A binder for this site on a bacterial polymerase nucleotidyl transferase domain-containing protein faced a mixed chemical problem. A helix bearing acidic, basic and nonpolar side chains lay beside a strand, and covering them meant compensating any polar groups that were stripped of water. The binder was a 124-residue nanobody. All structures were modelled, and every verdict on binding was a prediction drawn from them rather than a measurement.

Target sequence: MATITNEFIVEIVGKFLRMIKDANIRIEKAILFGSYPKGKAWKWSDIDVAIVSPDFSGIAFYDSKRLIPFLLKVDTRIELHPFRPEDFTEENDFVKEIIKNGVELKI

Starting nanobody: EVQLLESGGGEVQPGGSLRLSCAASGFTLSGGYGSWYRQAPGKQREWVSTIASSDFTFYAESVKGRFTISRDNAKNTLYLQMSSLRAEDTAVYYCARRQYLTEGNIIELLPEVWGQGTLVTVKP

Numbering ran sequentially along each chain, without an antibody scheme. All mutations were in the nanobody, and each mutant was compared with the parent sequence, the best design up to that point.

## Mutant 1

The Ser30→Pro, Gly32→Ser, Tyr33→Leu mutant was predicted to bind more tightly than the starting nanobody, and it became the parent sequence. Of these CDR1 positions, only 33 touched the target steadily, with leucine lying against target Glu7 and Glu11 as tyrosine had. Binder Ile107 also gained contact with target Val10. Proline may have stiffened the loop, but no mutation could be credited individually.

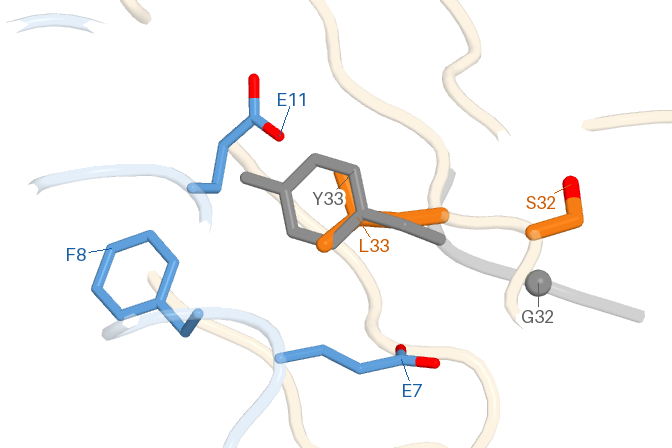
Tyr33→Leu and Gly32→Ser, with old side chains gray, new ones orange, and target Glu7, Phe8 and Glu11 blue. In every panel, a dashed line is a polar contact in that particular model; the text counts only contacts that most of the models share.

## Mutant 2

Arg98→Asn, Tyr100→His and Leu109→Asp were evaluated together in CDR3, and the prediction was strongly unfavorable. No reliable complex emerged. In the parent, Arg98 formed a salt bridge with target Glu11, Tyr100 hydrogen-bonded to the same glutamate, and Leu109 rested among target Val10, Leu105 and Ile107. Removing the cation and putting a carboxylate in that nonpolar patch were both plausible costs.

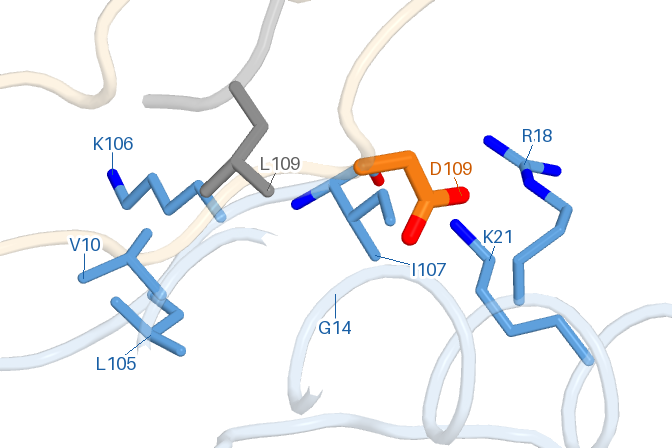
Leu109→Asp, laid onto the parent pose, with target Val10, Leu105 and Ile107.

## Mutant 3

Tyr100→Phe was a predicted improvement on the parent sequence and was carried forward. Tyrosine had touched target Val10 and hydrogen-bonded to Glu11; phenylalanine gave up that bond and lay across target Glu7, Val10 and Glu11. Glutamate has a nonpolar stem beneath its charge, and covering those stems was apparently worth more than the hydroxyl.

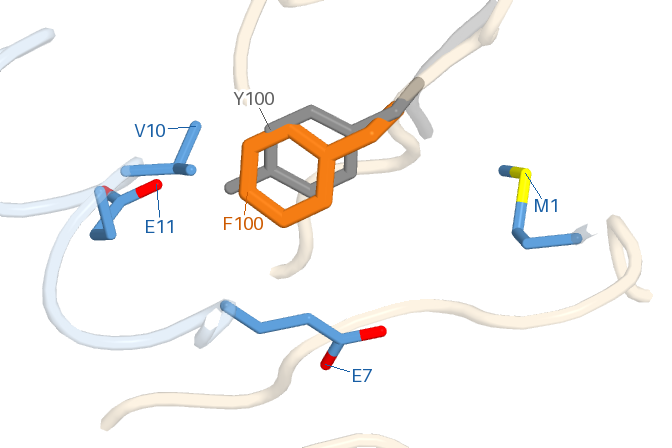
Tyr100→Phe with target Glu7, Val10 and Glu11.

## Mutant 4

The Phe100→Arg mutant was predicted to bind far less tightly than the parent sequence. Arginine kept only the contact with target Glu7 and formed no salt bridge, despite the nearby acids. Binder Leu109 also lost target Leu105. Position 100 seemed to need a ring against the helix more than a complementary charge.

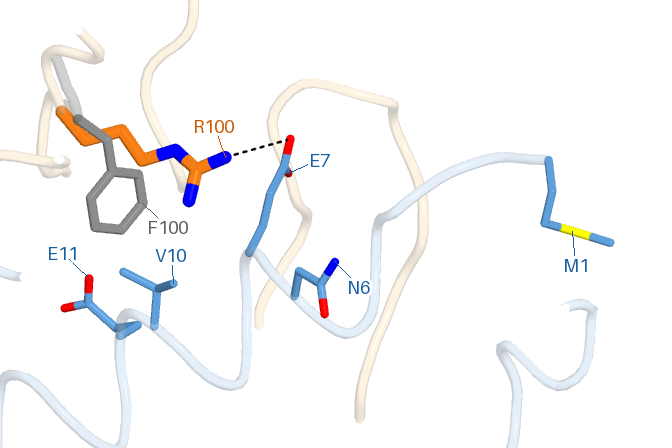
Phe100→Arg with target Glu7, Val10 and Glu11.

## Mutant 5

For Thr50→Phe, Phe100→Tyr and Glu112→His, the computed effect on binding was strongly unfavorable. The nanobody could not be placed with confidence. The mutations added bulk where Thr50 of CDR2 had met target Phe8, reversed the gain at position 100, and removed the salt bridge from Glu112 of CDR3 to target Lys15. Their shares of the loss were inseparable.

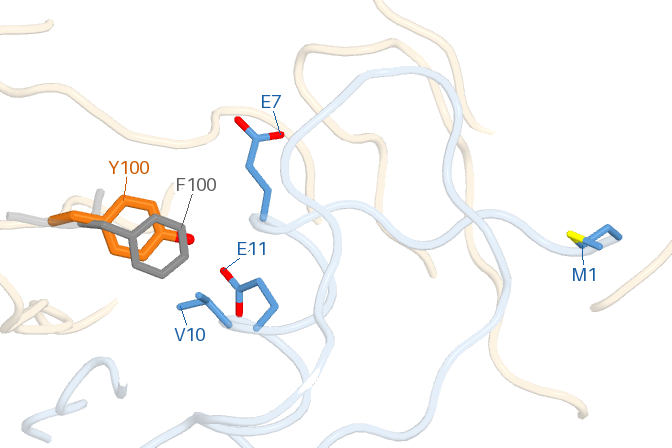
Phe100→Tyr with target Glu7, Val10 and Glu11.

## Mutant 6

Phe58→Gln, Arg98→Phe and Ile107→Val marked a large predicted regression. In CDR2, Gln58 kept target Phe8 but lost Trp42. Phe98 touched target Val10 and Glu11 without arginine's salt bridge, and the bridge from binder Glu112 to target Lys15 also disappeared. Val107 retained its backbone hydrogen bonds to target Glu104 and Lys106 but no longer reached Thr5 or Val10. Lost ion pairs and thinner packing could both have contributed.

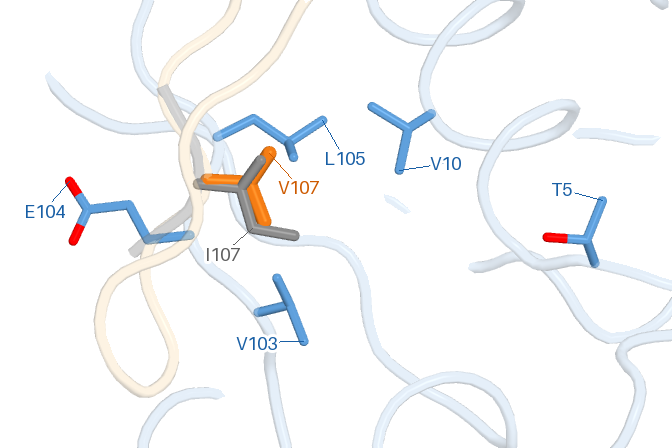
Ile107→Val with target Thr5, Val10, Val103 and Leu105.

## Mutant 7

The Phe56→Gly, Ile106→Thr mutant was expected to bind about as tightly as the parent sequence, which was retained. Glycine gave up a CDR2 contact with target Gly39, while Thr106 in CDR3 kept target Lys106 and added Glu104. Neither original side chain appeared essential, although opposing effects might have cancelled.

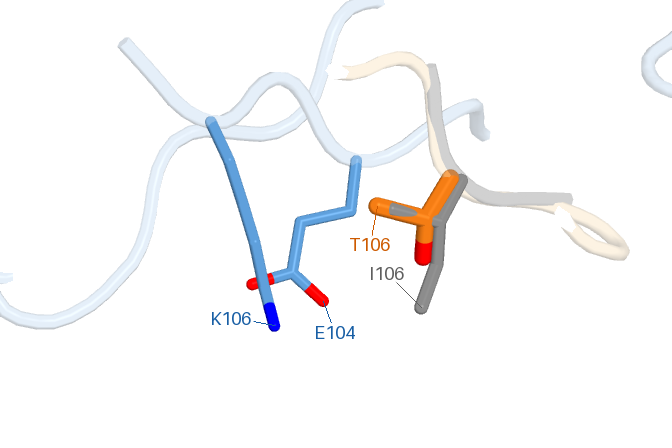
Ile106→Thr with target Glu104 and Lys106.

## Mutant 8

Ser53→Tyr, Asn105→His and Glu112→Gln were assessed together, and the prediction was strongly unfavorable. Tyr53 in CDR2 leaned on target Glu7 without serine's hydrogen bonds. Gln112 only grazed target Glu11 and lacked the salt bridge to Lys15, whereas His105 preserved the backbone bond to target Glu104. The nanobody shifted on the target, perhaps because those polar anchors at 53 and 112 were gone.

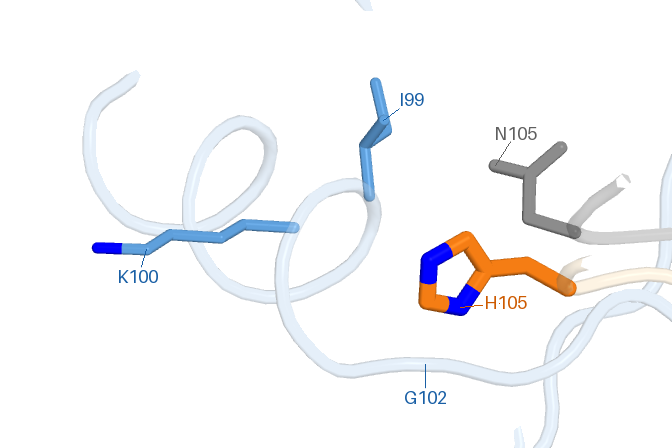
Asn105→His with target Ile99, Lys100 and Gly102.

## Mutant 9

Ile106→Tyr with Leu109→Thr was a large computed step back from the parent sequence. Tyr106 touched target Glu104 as well as Lys106. Thr109 hydrogen-bonded to target Arg18 and the Lys106 backbone, but lost leucine's packing against target Val10, Leu105 and Ile107, and the binding geometry changed. New polar bonds seemed a poor exchange for that nonpolar contact.

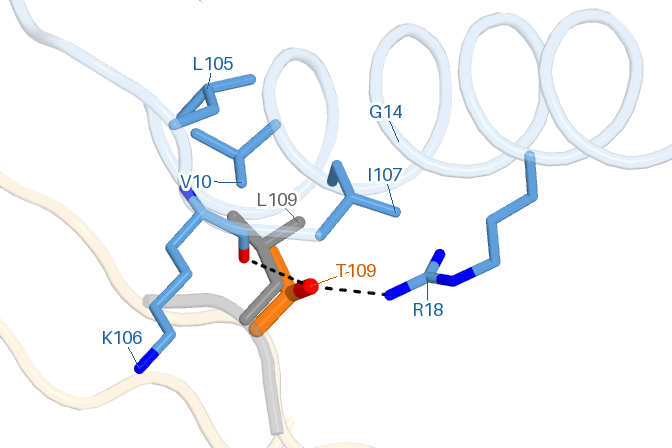
Leu109→Thr with target Val10, Arg18, Leu105, Lys106 and Ile107.

## Mutant 10

The complex with the Ala52→His mutant was predicted to be much weaker than that of the parent sequence. Alanine in CDR2 had sat against target Glu7; histidine instead touched target Ile4 and Phe8 and hydrogen-bonded to the Ile4 backbone. These contacts did not explain the loss, though crowding or burial of a polar ring might have.

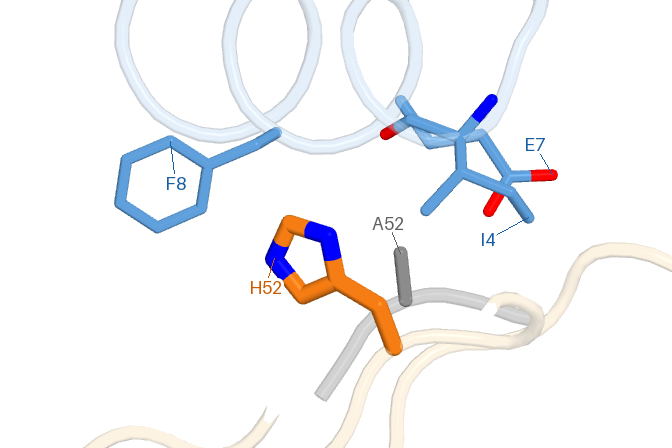
Ala52→His with target Ile4, Glu7 and Phe8.

## Mutant 11

The modelled effect of Phe56→Trp, Phe100→Arg and Ile107→Thr was strongly unfavorable. No dependable pose was found. Arg100 had already been costly alone, and threonine put a hydroxyl where binder Ile107 had met target Thr5, Val10, Val103 and Leu105, a largely nonpolar surface. The effect of enlarging the ring that had touched target Gly39 remained unknown.

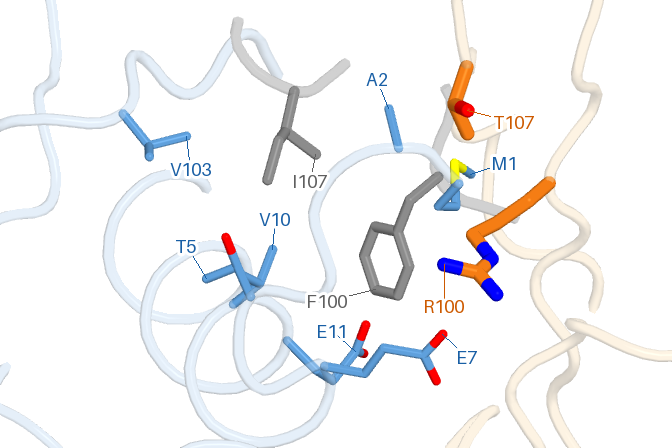
Ile107→Thr and Phe100→Arg, laid onto the parent pose, with target Glu7, Val10, Glu11 and Val103.

## Mutant 12

Glu112→Asp was a large predicted regression from the parent sequence. The binding geometry became uncertain. Glutamate had paired with target Lys15 while lying near the like-charged Glu11. Aspartate kept the charge but was one methylene shorter, suggesting that reach mattered in balancing attraction against repulsion.

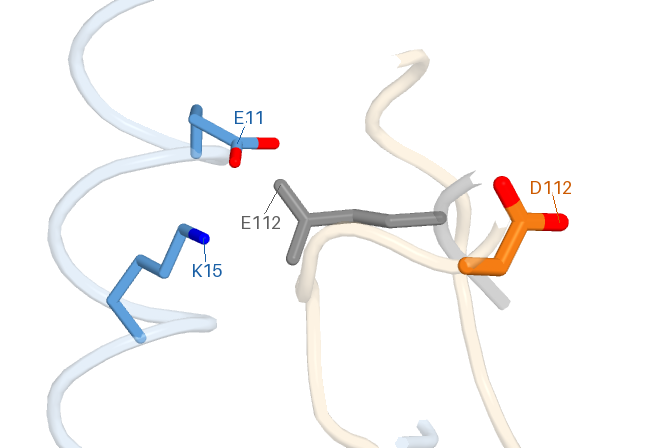
Glu112→Asp, laid onto the parent pose, with target Glu11 and Lys15.

## Mutant 13

The Arg98→Asp mutant was predicted to bind far more weakly than the parent sequence. It yielded no trustworthy complex. Arginine had lain against target Glu11 and paired with its charge, despite the nearby Lys15. Aspartate probably turned that attraction into repulsion.

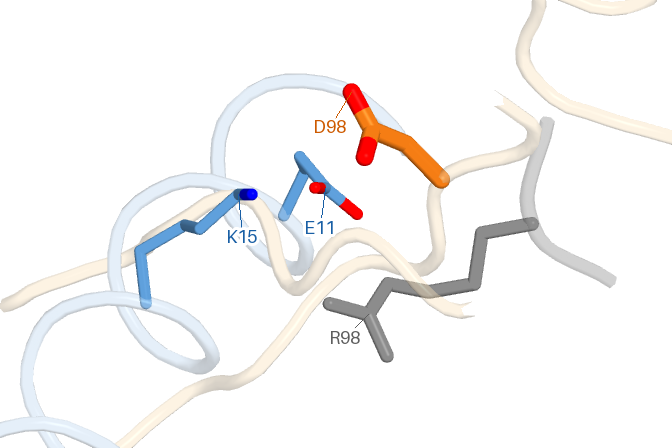
Arg98→Asp, laid onto the parent pose, with target Glu11 and Lys15.

## Mutant 14

Ser53→Thr, Asn105→Asp and Leu109→Phe were evaluated jointly, with a strongly unfavorable prediction. The new contacts could not be established. Threonine might have disturbed serine's hydrogen bonds to target Glu7, aspartate added an acid where Asn105 had bonded to the backbone of target Glu104, and phenylalanine might have overfilled leucine's site. None of these explanations was tested alone.

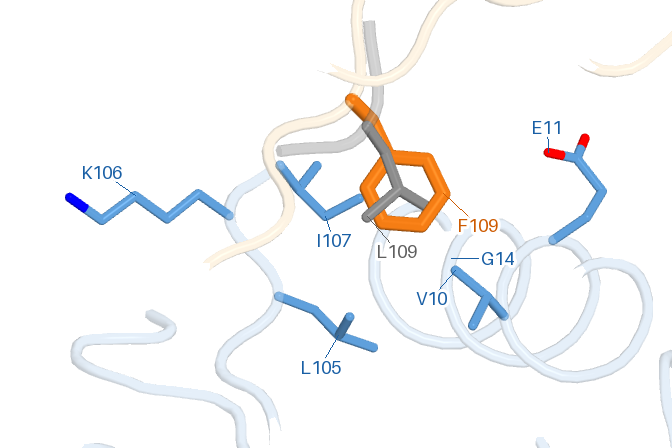
Leu109→Phe with target Val10, Gly14, Leu105 and Ile107.

## Mutant 15

Ile106→Tyr alone brought essentially no predicted change and was not kept. Tyrosine added target Glu104 to isoleucine's contact with Lys106, as it had in mutant 9. Its neutrality here pointed to Leu109→Thr as the likely source of that earlier loss.

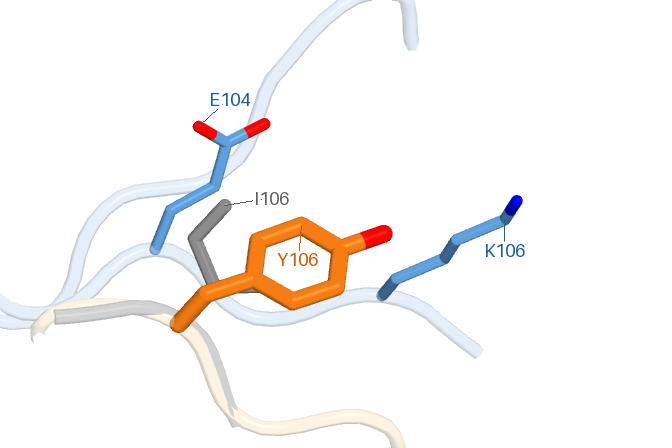
Ile106→Tyr with target Glu104 and Lys106.

## Mutant 16

The Arg98→Tyr mutant was computed to bind much less tightly than the parent sequence. Tyrosine lay against target Glu11 and Lys15 and hydrogen-bonded to the lysine, but the salt bridge to Glu11 was gone. New hydrogen bonds from binder Ser35 to target Glu11 and from the binder Leu110 backbone to target Arg18 did not compensate. A need for positive charge here was consistent with every replacement tried.

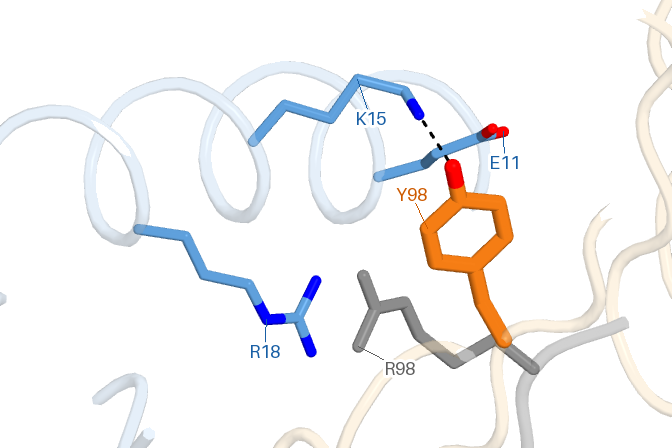
Arg98→Tyr with target Glu11, Lys15 and Arg18.

## Mutant 17

Phe56→Gly and Thr102→Val were evaluated together, and the prediction was favorable, so both were kept. Gly56 again lost the contact with target Gly39, and position 102 in CDR3 had no persistent target contact before or after. The contacts therefore did not explain the gain. Gly56 had been neutral alongside Thr106, hinting at a role for Val102, but neither mutation was isolated.

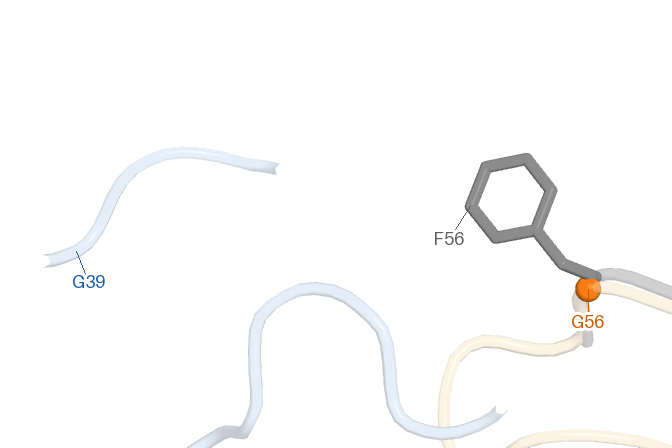
Phe56→Gly with target Gly39.

## The resulting interface

Mutant 17 was the best design overall and was predicted to bind far better than the starting nanobody, through a confidently modelled interface. It carried Ser30→Pro, Gly32→Ser, Tyr33→Leu, Phe56→Gly, Tyr100→Phe and Thr102→Val.

Final nanobody: EVQLLESGGGEVQPGGSLRLSCAASGFTLPGSLGSWYRQAPGKQREWVSTIASSDGTFYAESVKGRFTISRDNAKNTLYLQMSSLRAEDTAVYYCARRQFLVEGNIIELLPEVWGQGTLVTVKP

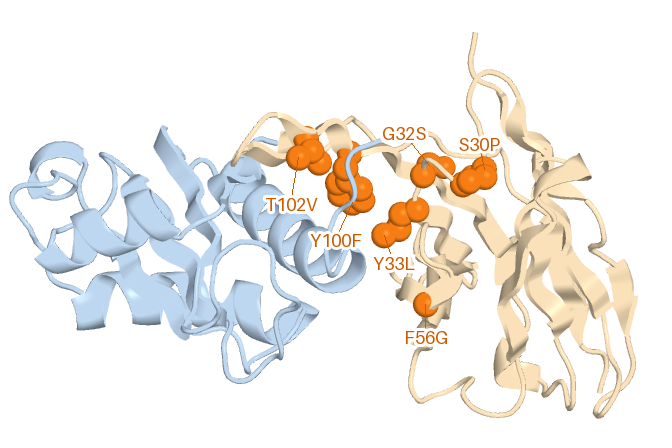
The final complex, with the target pale blue, the binder pale orange, and side chains that differ from the start as orange spheres.

Along the target helix, the predictions favored nonpolar packing combined with precisely placed charges. Binder Phe100 covered target Glu7, Val10 and Glu11, with Leu33 against the same glutamates, while binder Trp47, Thr50 and Phe58 met target Phe8. Binder Arg98 paired with target Glu11, and binder Glu112 and Tyr37 engaged target Lys15. Near target Glu7, small residues were preferred: alanine at 52 and, less certainly, a hydrogen-bonding serine at 53.

Along the target strand, the predictions favored backbone pairing through binder residues 105, 107 and 109, with aliphatic isoleucine at 107 and leucine at 109 reaching target Val10 and Leu105. Binder positions 56 and 106 tolerated change. The predictions argued against arginine at 100, loss of the cation at 98, a shorter acid at 112, bulk at 52 and, on the evidence of combined mutants, polar side chains at 107 or 109.